Editing a minibinder against a Nif11 domain-containing protein

The target is a Nif11 domain-containing protein from unclassified Planctomycetota.

Target sequence: MTPPDSSKTPKKTLKPRVSKPDEMSGDLIEFINAIDEFKRRNMVAHLTLERVIDVVHELGYVCPLGKADADEIAYISDAVDEYKRSHQRLFPNWSEVFEVLREIGYERDGDE

Starting binder: QSLLEELELQEKLIKEFLSYLNMQYGRKAVIRIKKIRAENPKVFFEYMEAFAKIYEKEKKKLNQ

Folding the sequences together gives this model.
Amino acid sequence: MTPPDSSKTPKKTLKPRVSKPDEMSGDLIEFINAIDEFKRRNMVAHLTLERVIDVVHELGYVCPLGKADADEIAYISDAVDEYKRSHQRLFPNWSEVFEVLREIGYERDGDE
Amino acid sequence: QSLLEELELQEKLIKEFLSYLNMQYGRKAVIRIKKIRAENPKVFFEYMEAFAKIYEKEKKKLNQ
């Protein structure tokens, strides 16, 4: 299967005033943008979990248990697998991946 | 009732396919497959048949 080309995204600051959970929605948008920028910078269409973790660290998130490298990959992979089982969902999208990370305790300064 | 459940399952599989494409090939692949679905649904469902095999393999791996 050949990836299609073409995408246009106007750049606009999102300022939603609809709901108090907009902080999490803004963090999600930032995460998705960071994933896209990482892909563009590295000229790849796909990110391994290790590369996703690199993006997460670039944004300032830290593993709450202090895990790194293969241990961190396993920690996140196990959490994503549990999400897949409990939601009967085999190919989670980026918003689901980000929510798993938040749920297992990934935070950064300013998340208050 | 059973027919409604089958339509819901089909919609679920399409959602999985679009997410798979996004994660594997990026957003541009999703845009293209949505265009194929609108313009040539027979080809779209041929892709869905291929994806169903991928989906079943991953489901078996997860349940081990």

All structures here were computed, and each change in binding reflects a model's prediction for that variant's interface, not a measurement.

The first design put tyrosine in place of the binder's Lys15 and aspartate in place of Glu16, both in helix 1. Predicted affinity decreased sharply. Lys15 had only grazed the target, but Glu16 had made a salt bridge to target Arg89 and hydrogen bonds to the backbone of Leu90 and Phe91. The variant could not be placed reliably, so whether the shorter acid kept those bonds was unknown.

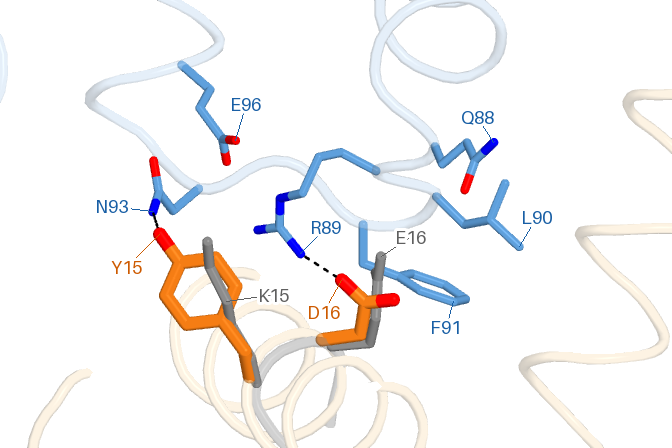
Tyr15 and Asp16 near target Arg89, Leu90 and Phe91, with old side chains gray, new ones orange and target residues blue. Each close-up shows one of several predicted models, with close polar atoms joined by dashes; the discussion ignores those that don't recur across predictions.

The second design had aspartate in place of Glu16 and phenylalanine in place of Leu62. It came out far behind the start in the prediction. Leu62, in helix 3, had rested against target Asp81, Lys84 and Arg85. With no dependable model of the complex, neither edit could be singled out.

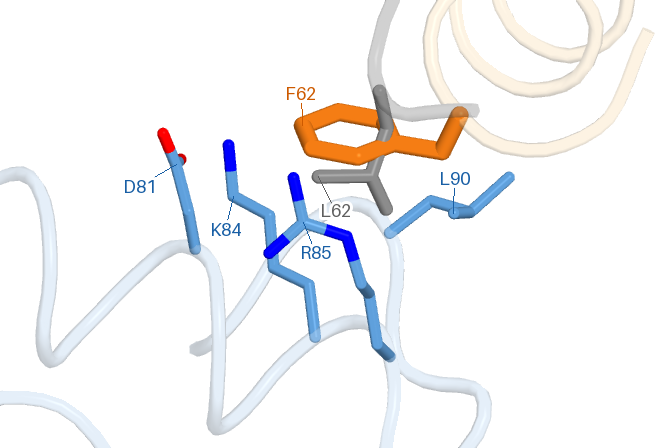
Phenylalanine in place of Leu62, by target Asp81, Lys84, Arg85 and Leu90.

With glutamine in place of Phe17 and glycine in place of Asn22, the third design was expected to reduce affinity greatly. Phe17 had made no steady target contact, and Asn22 had only brushed target Lys39 and Trp94. Losing a hydrophobic ring and adding a flexible glycine may have unsettled helix 1, though the uncertain placement left that a guess.

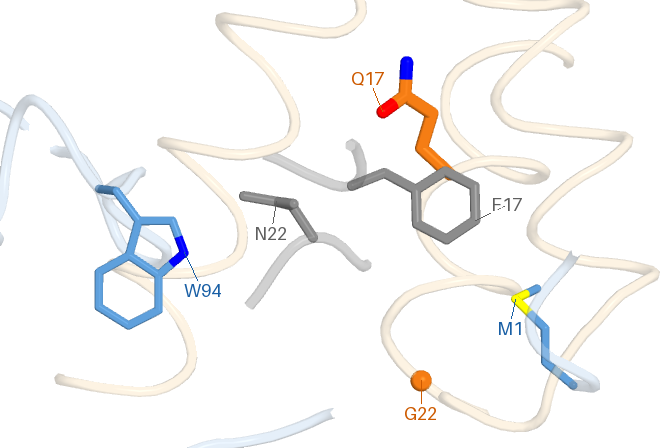
Gln17 and Gly22 overlaid on the earlier pose, with target Met1 and Trp94.

The fourth design combined aspartate in place of Glu16, glycine in place of Ser19 and alanine in place of Lys59. The modelled interaction got much weaker. Ser19 had hydrogen-bonded to the target backbone from Phe91 to Asn93, and Lys59 had leaned on target Leu90. Three side chains facing one loop shrank together, and no trustworthy arrangement emerged.

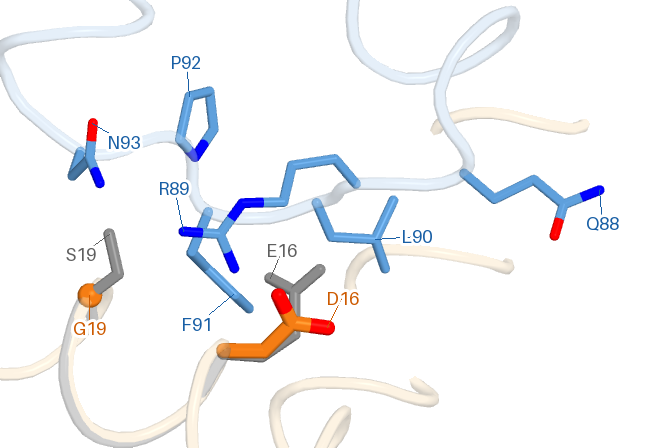
Asp16 and Gly19 overlaid on the earlier pose, along target Gln88 to Asn93.

The fifth design used alanine in place of both Lys57 and Lys59, and phenylalanine in place of Leu62. It was predicted to destabilize the complex severely. Of these helix 3 residues, only Lys59 and Leu62 had held steady target contacts, and the model was too unsure to show what replaced them.

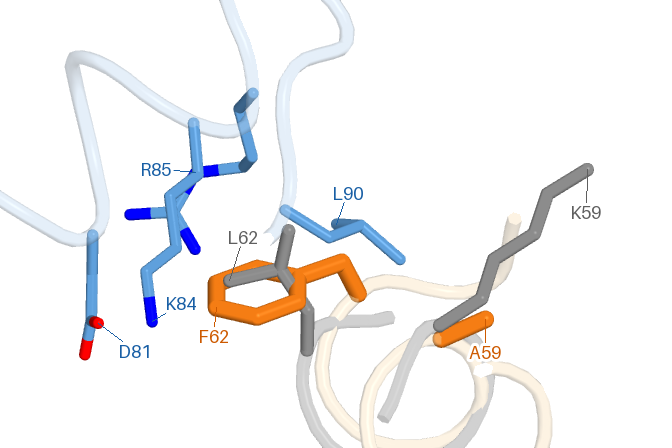
Ala59 and Phe62 near target Asp81, Lys84, Arg85 and Leu90.

Threonine in place of Gln24 and lysine in place of Tyr25 made the sixth design, and predicted affinity decreased. Both positions, late in helix 1, had only skimmed the target around Ala45 and His46, and their replacements did little more. The binder's Met23 lost its contact with target Asn93, so the cost may have been indirect.

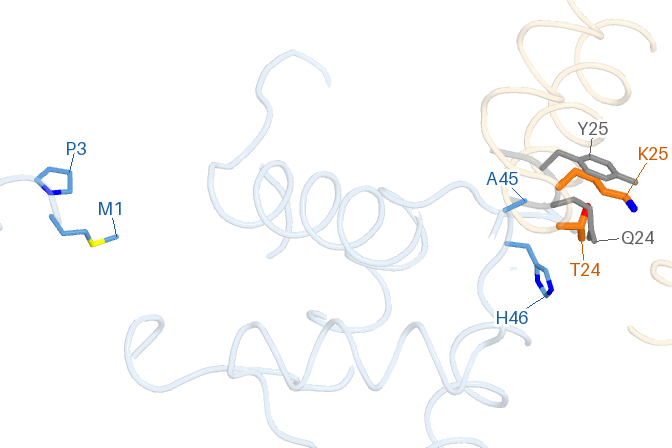
Thr24 and Lys25 near target Ala45 and His46.

The seventh design had glycine in place of Ser19 and aspartate in place of Asn22. It came out ahead in the prediction and became the running best. Gly19 gave up the serine's hydrogen bonds, but Asp22 settled against target Asn93 and hydrogen-bonded to the backbone of Trp94. A carboxylate is a good acceptor for a backbone NH, and glycine may have let the loop approach, though neither edit was isolated. The binder's Lys15 gained a backbone hydrogen bond with Arg89, Met23 switched its own from His46 to Lys39, and Leu62 moved from Asp81 and Arg85 toward Leu90.

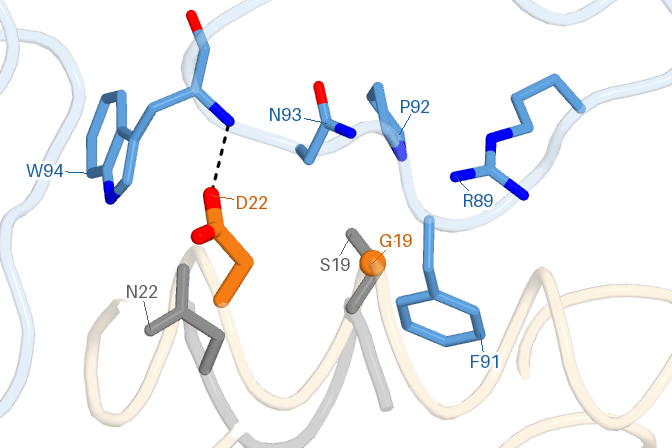
Gly19 and Asp22 beside target Phe91, Pro92, Asn93 and Trp94.

Building on those two edits, the eighth design added tyrosine in place of Lys15, aspartate in place of Glu16 and phenylalanine in place of Leu62. The modelled interaction got weaker. Tyr15 lay against target Arg89, Asp16 kept the salt bridge and backbone bonds, and Phe62 reached Asp81, Lys84 and Arg85 as well as Leu90. These contacts did not explain the drop.

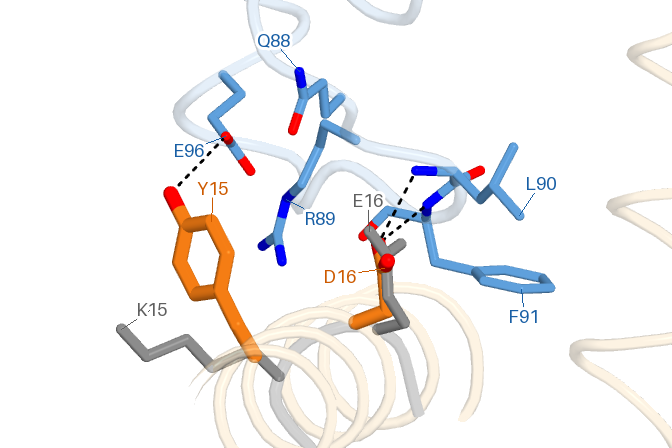
Tyr15 and Asp16 near target Arg89, Leu90 and Phe91.

In the ninth design, glutamine in place of Glu16 and valine in place of Tyr20 were expected to reduce affinity steeply. No credible complex was found. Glutamine removed the charge that had paired with target Arg89, and valine removed a ring that had met target Phe91. Either loss could have mattered.

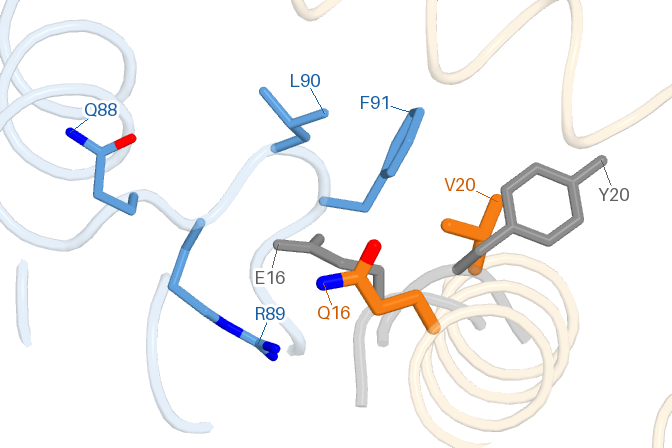
Gln16 and Val20 by target Arg89, Leu90 and Phe91.

The tenth design brought arginine in place of Lys15, leucine in place of Asp22 and asparagine in place of Gln24. It fell far behind the running best in the prediction. Lys15 had bonded with target Arg89, and Gln24 with His46. The binder's position became uncertain, but leucine's side chain could not have reproduced Asp22's hydrogen bond to Trp94, a plausible contributor.

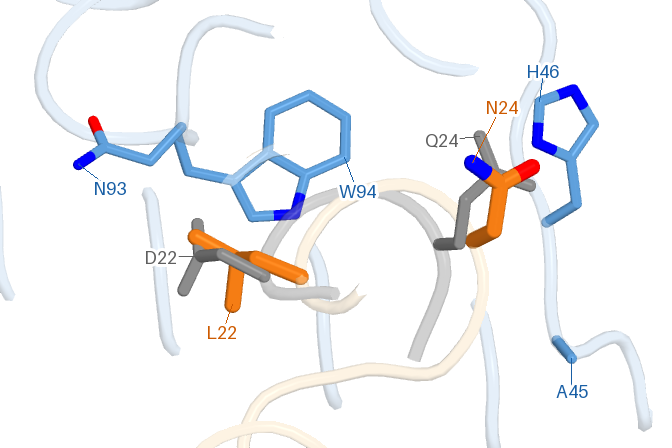
Leu22 and Asn24 near target Ala45, His46, Asn93 and Trp94.

The eleventh design took aspartate in place of Glu16, alanine in place of Lys59 and phenylalanine in place of Leu62. Predicted affinity increased, making it the running best. Asp16 retained the bonds to target Arg89 and the loop backbone, and now also pressed against Phe91. Ala59 largely let go of Leu90, while Phe62 spread across Asp81, Lys84, Arg85 and Leu90, its ring probably suiting the hydrocarbon portions of those side chains. The binder's Arg27 picked up target Met24, and Lys12 moved its hydrogen bond from the backbone of Gln88 to the side chain.

All three edits had appeared in designs predicted to do worse, so their value seemed to depend on context. Relative to the eighth design, this one differed only in keeping Lys15 and having Ala59.

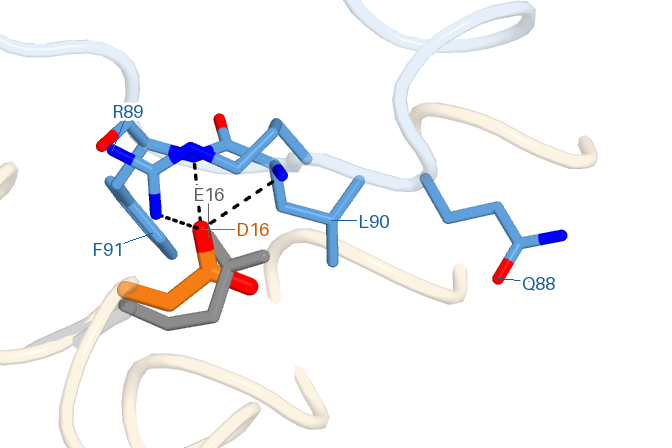
Aspartate in place of Glu16, with target Gln88, Arg89, Leu90 and Phe91.

With those edits carried forward, the twelfth design put tyrosine in place of both Leu7 and Lys15. It was predicted to destabilize the complex. Position 7 made no steady target contact either way. Tyr15 preserved the contacts with target Arg89 and removed a positive charge beside it, which might have been expected to help, so the decline had no evident cause.

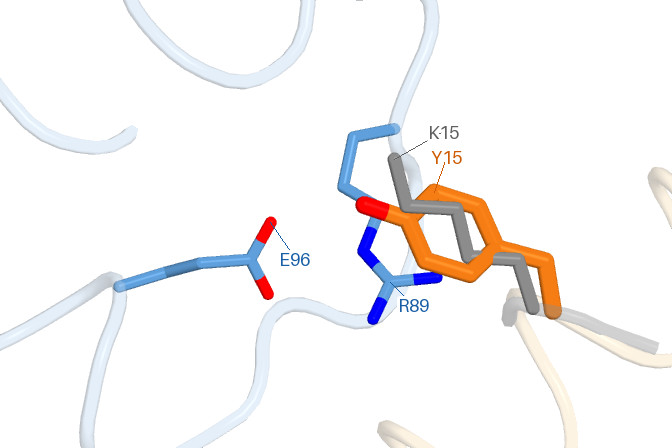
Tyrosine in place of Lys15, with target Arg89 and Glu96.

The thirteenth design paired tyrosine in place of Lys15 with proline in place of Tyr25. The modelled interaction weakened drastically, leaving no reliable placement. Tyr25 had made only a faint contact with target Lys39. Proline lacks a backbone NH and may have distorted the end of helix 1, near the binder's Asp22 and Met23.

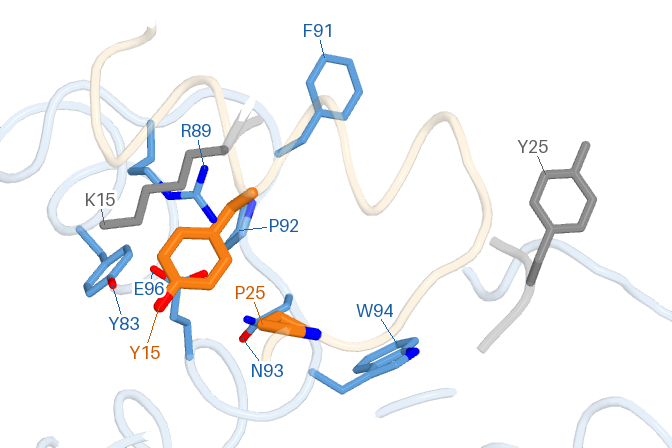
Tyr15 and Pro25 overlaid on the earlier pose, with target Arg89, Phe91 and Trp94.

The fourteenth design again had tyrosine in place of Lys15 and proline in place of Tyr25, plus leucine in place of Glu46. Predicted affinity was far below the running best. The binder's Glu46, in helix 3, had made no steady target contact, and replacing it did not restore a convincing complex.

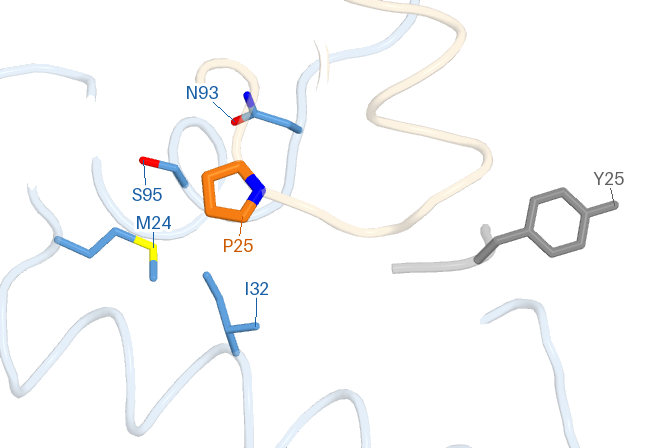
Pro25 overlaid on the earlier pose, with target Met24, Ile32, Asn93 and Ser95.

Serine in place of Asp22 and tyrosine in place of Phe51 gave the fifteenth design, which was expected to reduce affinity considerably. Serine, shorter and uncharged, may have missed the backbone of target Trp94, while tyrosine added a polar hydroxyl to a ring that had met target Phe91. The model was too uncertain to separate these possibilities.

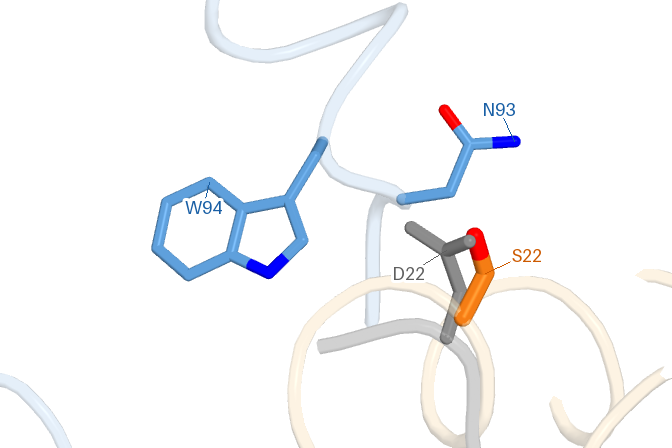
Ser22 overlaid on the earlier pose, by target Asn93 and Trp94.

The sixteenth design, with tyrosine in place of Lys15 and lysine in place of Ala38, came out behind in the prediction. Position 38, in helix 2, had no steady target contact before or after, and Tyr15 again lay against target Arg89. The binder's Glu58 gained contact with Leu90, but Lys12 lost its hydrogen bond to Gln88, perhaps part of the cost.

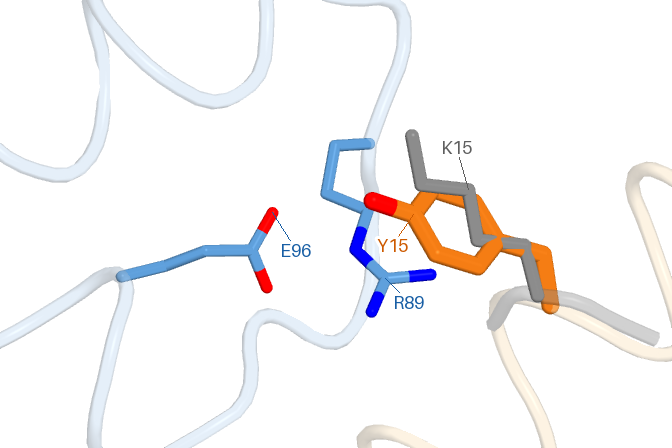
Tyr15 with target Arg89 and Glu96.

The seventeenth design put arginine in place of Lys15, phenylalanine in place of Tyr20 and arginine in place of Tyr55. It was predicted to destabilize the complex strongly, and its placement was doubtful. Arg15 kept a positive charge near target Arg89, and Phe20 kept a ring for Phe91. Arg55 was the harshest chemical change, introducing charge where a ring had covered Leu90 and Phe91, but it was not tested alone.

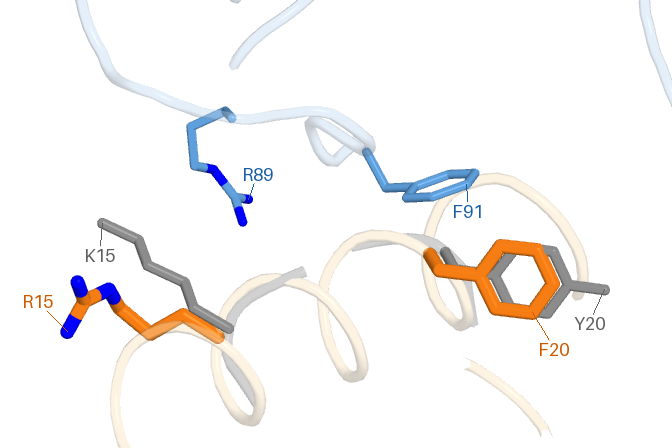
Arg15 and Phe20 overlaid on the earlier pose, with target Arg89 and Phe91.

The eleventh design was the best overall, carrying Asp16, Gly19, Asp22, Ala59 and Phe62. It came out far ahead of the start in the prediction, with a confidently modelled interface.

Final binder: QSLLEELELQEKLIKDFLGYLDMQYGRKAVIRIKKIRAENPKVFFEYMEAFAKIYEKEAKKFNQ

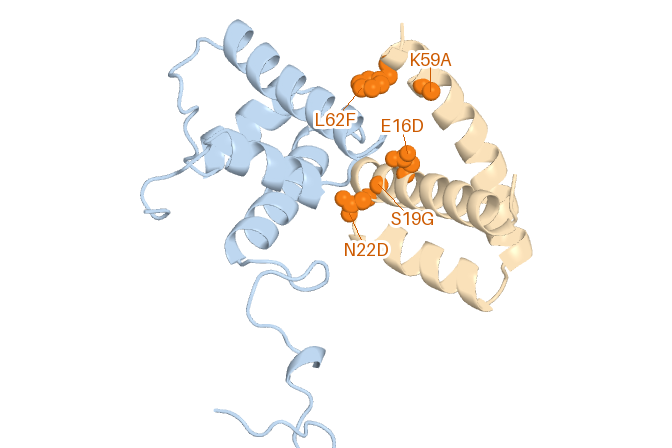
The final complex, with the target pale blue, the binder pale orange and the changed side chains as orange spheres.

The predictions favor a binder that grips the target's loop from Gln88 to Asn93, along with neighbouring Trp94. On the binder, that means an acid at 16 for Arg89 and the loop backbone, and aspartate at 22 for the backbone of Trp94, here accompanied by glycine at 19. Rings at 20, 51 and 55 gather around Phe91, Met23 covers Pro92 through Trp94 and Val97, and Lys12 bonds to Gln88. Phenylalanine at 62, together with Asp16 and Ala59, extends the interface over Asp81, Lys84 and Arg85.

The predictions disfavored every design that replaced Lys15, dropped the acid at 16 or 22 once present, altered those three rings, or put proline at 25. Each such edit came with others, so these are cautions about combinations, and additional contacts alone did not guarantee higher predicted affinity.